Biochemist: What surface of the target does this minibinder cover?

Structural biologist: The target is large ribosomal subunit protein bL12. The binder's two helices cover a hydrophobic face on its N-terminal helices and a patch rich in lysine and arginine further along the chain. The structures and outcomes here are a model's predictions, plausible but unconfirmed by measurement.

Biochemist: The target sequence is: MNINDIIKEIESLNIIELNNLVKEFEKKFNISINNFNNQNNNIDKNIKKNILEKNEFSVLLQEVGDKKISIIKIIREITNLGLREAKELVDKAPKIIKEKLTKLEAEEIKKKLENAGAKVILN

The starting binder, our first parent sequence, is: SLLDEFDLDESERRIIAEELAVIRRGVDALLRNGGRDPRLLRETKEELADLVEFMVDASRENRERRAAQ

A model of the two together, with the target as the first chain:
Amino acid sequence: MNINDIIKEIESLNIIELNNLVKEFEKKFNISINNFNNQNNNIDKNIKKNILEKNEFSVLLQEVGDKKISIIKIIREITNLGLREAKELVDKAPKIIKEKLTKLEAEEIKKKLENAGAKVILN
Amino acid sequence: SLLDEFDLDESERRIIAEELAVIRRGVDALLRNGGRDPRLLRETKEELADLVEFMVDASRENRERRAAQ
């Protein structure tokens, strides 16, 4: 598959052609919808303080490894970023992906990322 | 069809659905203003290009994973 040809084709589309292409993707993935609630997805902030009181840990993504898509999926989960933003974080590694975590939270995130093949440093 | 070539799992399909909803909002805004927001047009195209890249890369990773089993 020639991804560069597809990207170049997308760049040349007018709005009508773009809308038609998006409709084809929506059909394939069975998405009929303008039903979204403006979910920009900063959502489920459960602000519970742990009894550990130290919220000074940061997770540094040092190296992505061979499974970039798995890392992107984990980063979207832990940061609630959109796909483009999560991809940018991965592409710009080494990068701090989350800050002000308890030690337990940071270690859990580090374990998830390491299981997917990344190198992670807690600061 | 072209889209039948992608080997995607359920979580990847969900991510794609979420991103298509974002892209749909951009397209609908452009349709309302007659395409008179060149920054939004470029950003919406970039989002779609990023989505296609994600699909291609995810399919490759999935095929490699299956071949290693």

Does the binder variant Asp57Glu at least match its parent?

Structural biologist: Yes, it is predicted to match it. In the second helix, either acid rests against the target's Ile69, so the extra methylene seems to add little. The parent sequence stays.

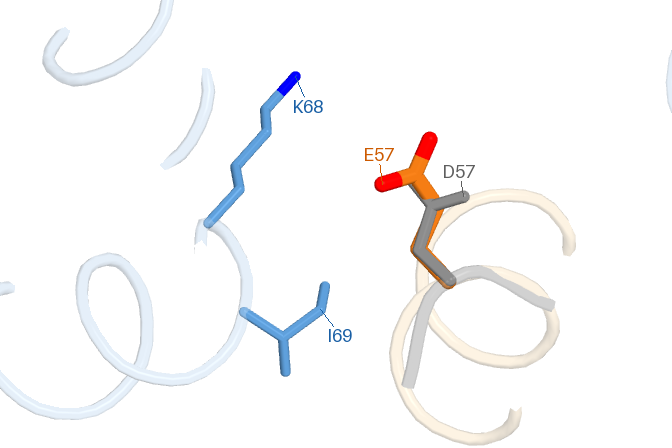
Asp57Glu near the target's Lys68 and Ile69, with the old side chain gray, the new one orange and target residues blue. Here and below, any dashes link polar atoms that lie close in one sampled model; a bond that most other predictions lack is treated as absent in the text.

Biochemist: Does Ala29Val weaken or strengthen binding?

Structural biologist: Neither, by prediction. This first-helix position makes no lasting contact with the target as alanine or valine, and we keep alanine.

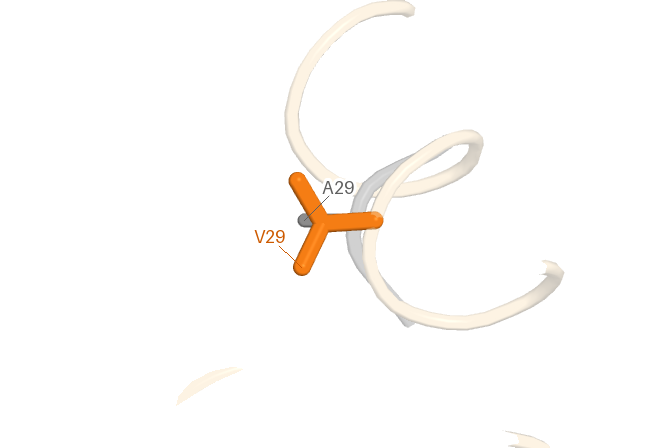
Ala29Val, with no target residue near enough to draw.

Biochemist: How does Glu19Lys stack up against the parent sequence?

Structural biologist: Behind it in predicted binding. From the first helix, Glu19 forms a salt bridge with the target's Arg76, and both touches Leu83 and hydrogen-bonds to its backbone. Lysine keeps none of this. The binder shifts, losing polar links to the target's Lys28 and Lys73 too. A positive charge probably suits this basic patch poorly.

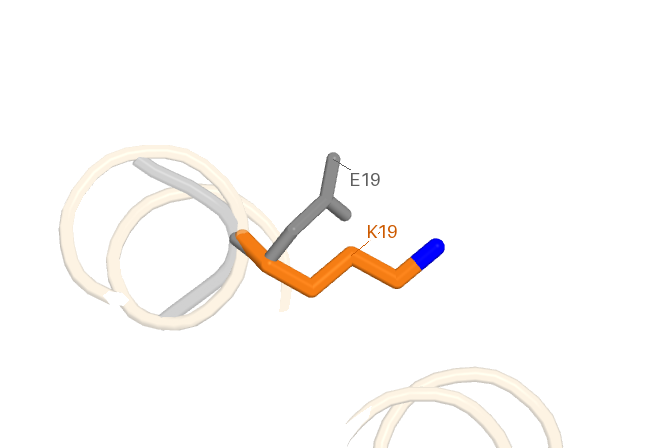
Glu19Lys, with the old binder overlaid on the new pose and no target residue close enough to show.

Biochemist: What should Asp9Phe+Ile16Thr do to complex formation?

Structural biologist: It is predicted to be disfavoured. Asp9, in the loop before the first helix, pairs with the target's Lys73, whereas phenylalanine finds no steady partner. Thr16 still meets the target's Phe29, but is smaller and more polar than isoleucine. Either change could be responsible, and neither is kept.

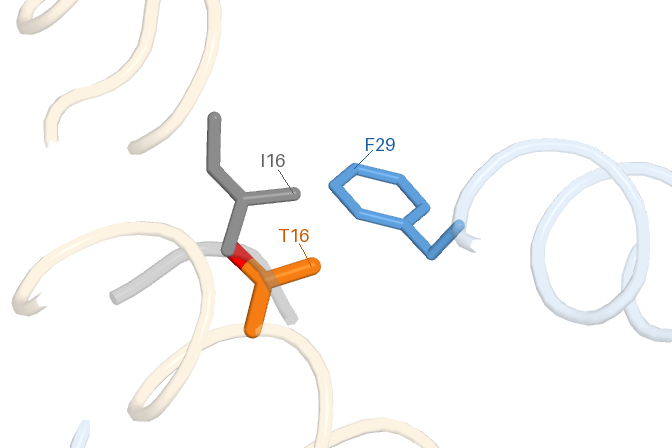
Ile16Thr beside the target's Phe29.

Biochemist: Is Glu19Arg at least as good as the parent?

Structural biologist: No, it is predicted to fall short. Like lysine, arginine gives up the contacts with the target's Arg76 and Leu83. The binder again shifts, and its Asp9, Ser11 and Glu12 lose their polar links to the target's Lys73. Together, these variants suggest that the acid helps hold the first helix in place.

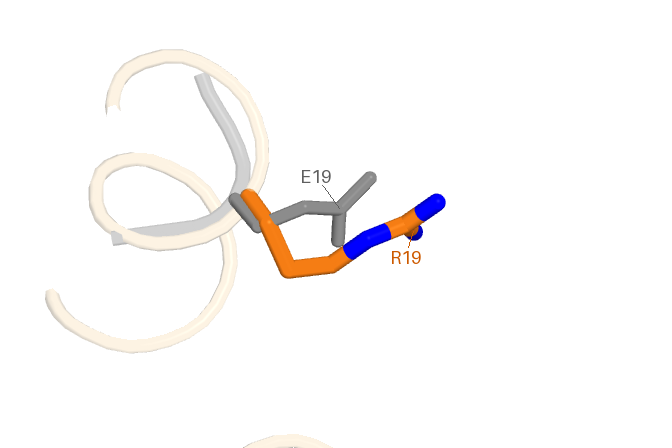
Glu19Arg, with the old binder superimposed on the new pose and no target residue within drawing range.

Biochemist: Does Glu47Arg make a weaker or a stronger binder?

Structural biologist: A stronger one, the model predicts. Glu47, in the second helix, only grazes the target's Arg84. Arginine lies against that residue and forms a salt bridge with the target's Glu85. Like charges come close, but arginines can stack their flat guanidinium groups, and the new bridge plausibly outweighs the repulsion. The binder's Ile15 also gains contact with the target's Leu83. This becomes the parent sequence.

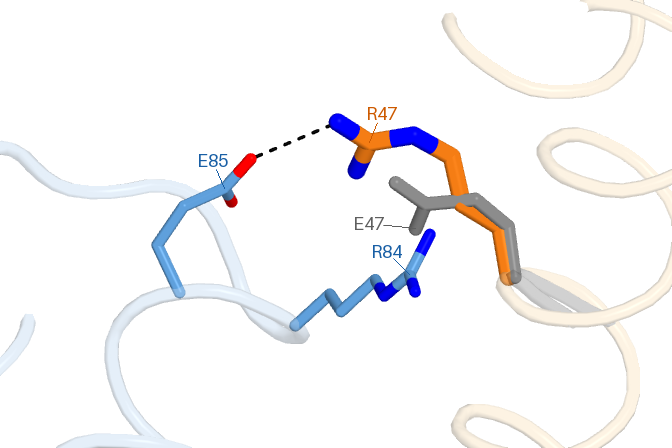
Glu47Arg with the target's Arg84 and Glu85.

Biochemist: Where does Glu12Asp+Ala29Val stand against that new parent?

Structural biologist: Roughly level in the prediction. Early in the first helix, the shorter Asp12 loses some packing against the target's Lys73 but preserves the salt bridge, which may be what matters. Val29 remains out of contact. The parent is unchanged.

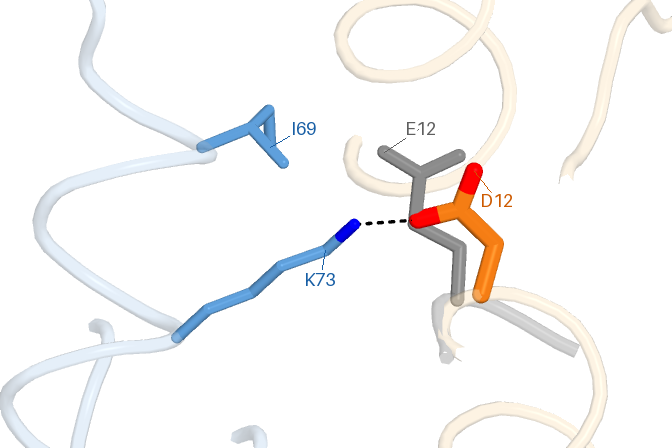
Glu12Asp near the target's Ile69 and Lys73.

Biochemist: How would Val22Ile+Asp57Glu affect complex formation?

Structural biologist: It is predicted to be unaffected. Binder position 22, in the first helix, has no steady target contact with either side chain, and Glu57 touches the target's Ile69 just as aspartate does. Neither is carried forward.

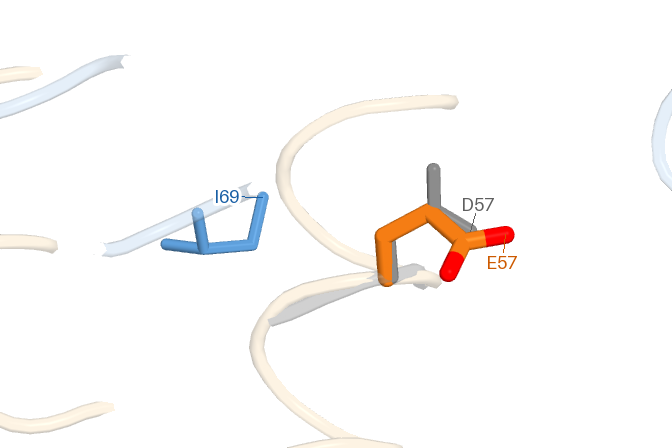
Asp57Glu against the target's Ile69.

Biochemist: Does Ala21Val+Glu43Arg clear the bar set by the parent?

Structural biologist: No, its predicted binding falls below it. Val21, in the first helix, reaches the target's Asn35, where alanine has no steady contact in this parent. In the second helix, Glu43 brushes the target's Arg84 and Arg43 does not. The binder's Arg47 also loses its close approach to Arg84. This pair alone cannot tell us which substitution costs more.

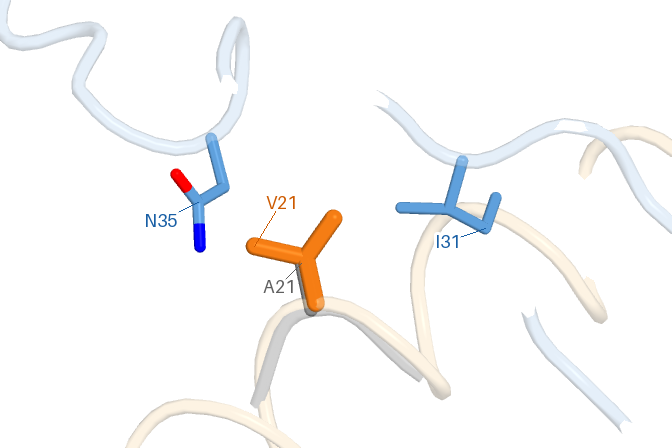
Ala21Val near the target's Ile31 and Asn35.

Biochemist: And is binding weaker or stronger with Glu43Arg alone?

Structural biologist: Weaker, as modelled, so this substitution could account for the previous result. The same changes around the target's Arg84 recur. Glu43 lies a helical turn from the binder's Arg47, and I infer that its charge helps the two arginines sit together. Even a residue with little direct contact can matter, and Glu43 stays.

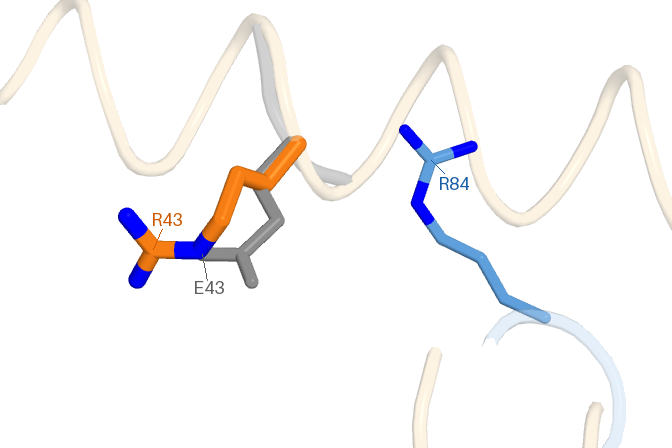
Glu43Arg near the target's Arg84.

Biochemist: How does Leu2Lys compare with the parent sequence?

Structural biologist: Their predicted binding is about level. Leu2, in the binder's N-terminal loop, touches the target's Ile6, and lysine lets that contact go. Leucine apparently contributes little there, though it remains in the parent.

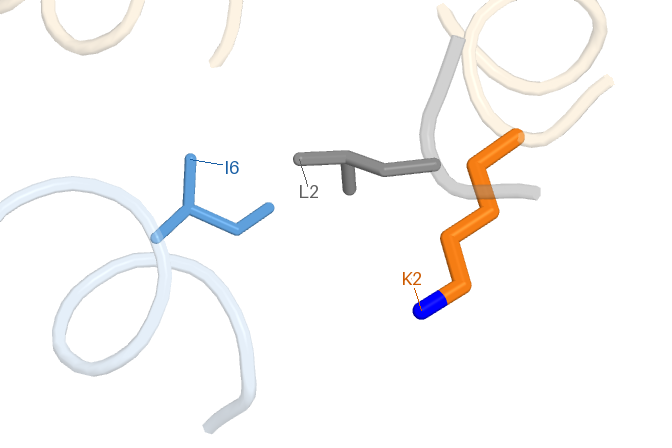
Leu2Lys near the target's Ile6.

Biochemist: What does Ala29Val alone do to complex formation in this parent?

Structural biologist: It is predicted to leave it much as it is. With Arg47 present, binder position 29 still has no stable partner on the target, so we retain alanine.

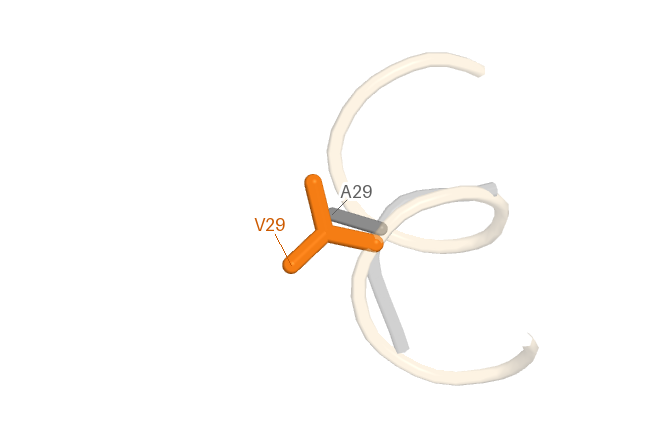
Ala29Val, with no target residue lying close enough to appear.

Biochemist: Does Ala21Val+Asp57Glu hold its own against the parent?

Structural biologist: Yes, it is expected to match it, without replacing it. Val21 makes no steady contact this time, and Glu57 keeps the contact with the target's Ile69. That tolerance further implicates Glu43Arg in the earlier pairing with Ala21Val.

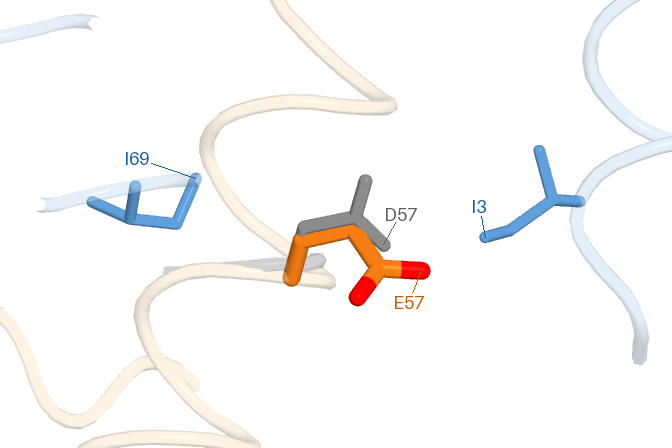
Asp57Glu with the target's Ile3 and Ile69.

Biochemist: Does Glu12Asp by itself weaken or strengthen binding?

Structural biologist: Predicted binding is equivalent. Aspartate again keeps the salt bridge to the target's Lys73 with less packing. Elsewhere, the binder's Glu61 gains hydrogen bonds to the target's Ser70, and its Val52 meets the target's Ile7, without evident benefit. Glu12 stays.

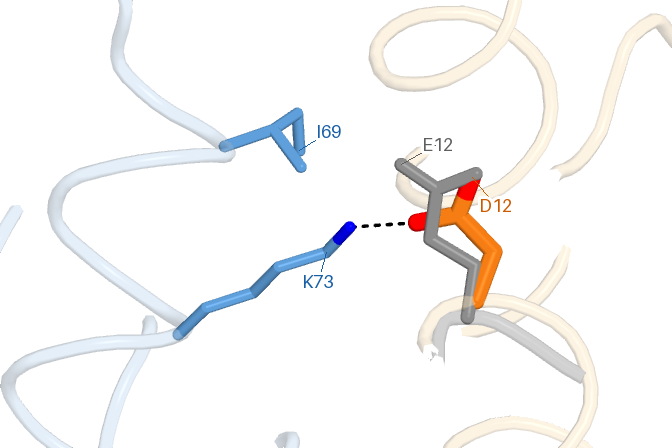
Glu12Asp beside the target's Ile69 and Lys73.

Biochemist: How does Leu2Phe+Val56Ala stack up?

Structural biologist: Ahead of the parent in predicted binding. Phe2 keeps leucine's contact with the target's Ile6 and also reaches Phe25, adding an aromatic ring to the hydrophobic face. In the second helix, Ala56 still touches the target's Ile3, which the binder's Phe6 now meets as well. The smaller alanine may leave room for the N-terminal loop to settle, but neither substitution is tested alone, so the credit belongs to the pair. Both enter the parent sequence.

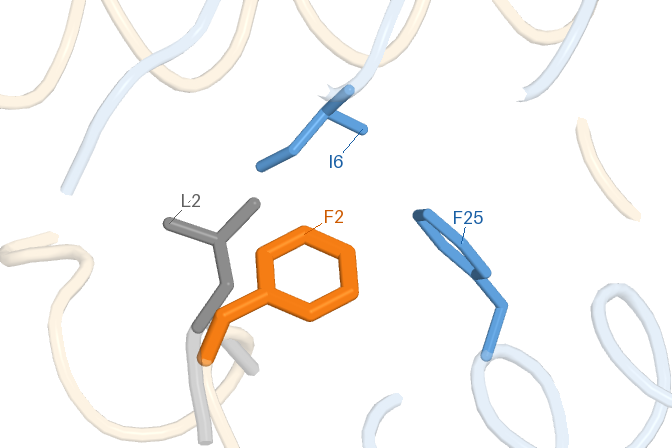
Leu2Phe with the target's Ile6 and Phe25.

Biochemist: What is the outlook for complex formation with Leu20Phe+Glu46Leu?

Structural biologist: It is predicted to be strongly disfavoured. Leu20, in the first helix, nestles against the target's Phe25 and Phe29. Phenylalanine there meets the target's Phe25 and Ile31 instead, and the binder's Ile16 also loses Phe29, suggesting that the ring disturbs a snug fit. In the second helix, Leu46 touches the target's Arg84 but cannot form glutamate's salt bridge. Both changes may contribute, and both are dropped.

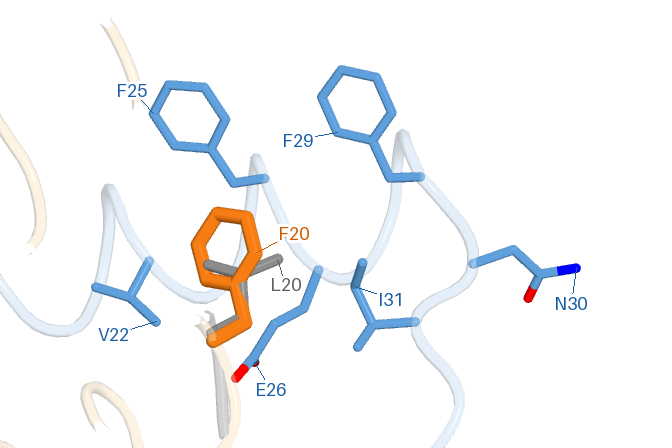
Leu20Phe among the target's Val22, Phe25, Glu26, Phe29, Asn30 and Ile31.

Biochemist: Is Ser11Lys+Ala49Met at least the parent's equal?

Structural biologist: No, it is predicted to fall short. At the start of the first helix, Ser11 hydrogen-bonds to the target's Lys73, while lysine merely lies against it, bringing a like charge. In the second helix, Ala49 touches the target's Ile7, and methionine extends to Ile10 and Glu11 too. The lost hydrogen bond or crowding by methionine could explain the result, so the added contact cannot be judged separately.

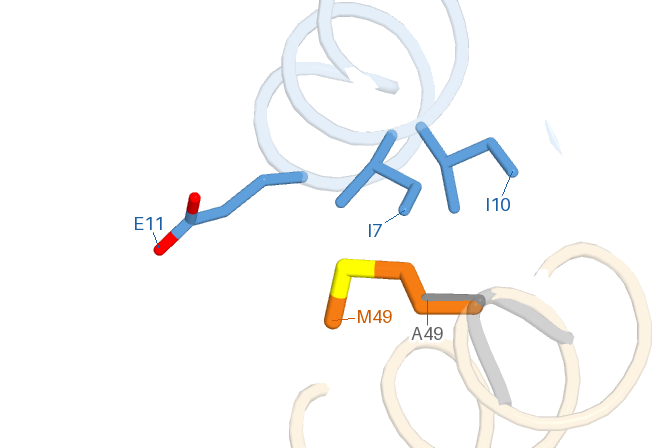
Ala49Met with the target's Ile7, Ile10 and Glu11.

Biochemist: Would Glu46Arg give weaker or stronger binding?

Structural biologist: Weaker, according to the prediction. Arginine gives up the salt bridge to the target's Arg84 and scarcely reaches it, while the binder's Asp50 loses its packing against that residue. Both variants that remove Glu46 fare worse, which suggests that this spot needs an acid.

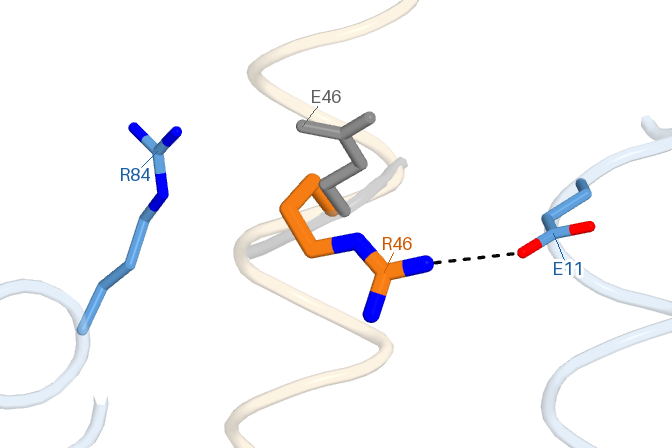
Glu46Arg near the target's Glu11 and Arg84.

Biochemist: Which design comes out best overall?

Structural biologist: The one carrying Leu2Phe+Glu47Arg+Val56Ala. It is predicted to bind far better than the starting design, with a confidently modelled interface.

Its sequence is: SFLDEFDLDESERRIIAEELAVIRRGVDALLRNGGRDPRLLRETKERLADLVEFMADASRENRERRAAQ

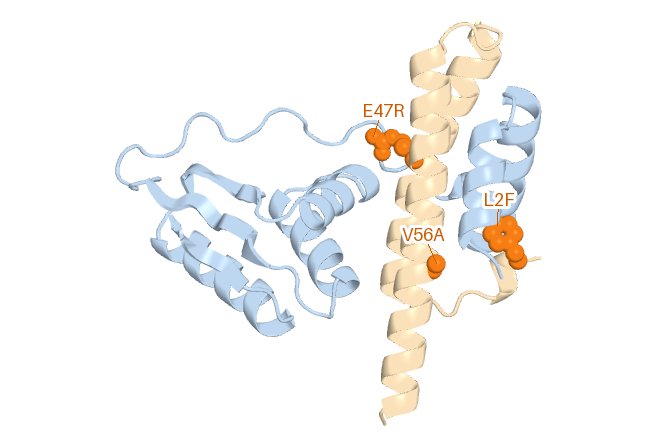
The final complex, with the target pale blue, the binder pale orange and side chains that differ from the start as orange spheres.

Biochemist: So what does this target want from a binder?

Structural biologist: The predictions favour closely fitted hydrophobic side chains over the target's Phe25 and Phe29, supplied by the binder's Ile16, Leu20, Leu48 and Met55. Phe2 with Ala56 improves the predicted binding at the edge by the target's Ile3 and Ile6. The binder's Lys45 and Glu61 hydrogen-bond to the target's backbone, and its Phe54 covers the target's Ile69 and Leu83, though these positions, like 48 and 55, go untested.

Over the basic patch, the predictions mostly favour acids and small polar groups. The binder's Asp9, Ser11 and an acid at 12 face the target's Lys73, while its Glu43, Glu46 and Asp50 surround the target's Arg84. Glu19 is worth keeping, although the final model shows it only packing against the target's Leu83. The exception is Arg47, which can reach the target's Glu85.

They argue against positive charge at binder positions 19, 43 and 46 and, less certainly because the evidence comes from paired substitutions, against extra bulk at 20 or 49, lysine at 11, phenylalanine at 9 or threonine at 16. Conservative changes at 12, 21, 22, 29 and 57 appear tolerated, but bring no predicted gain.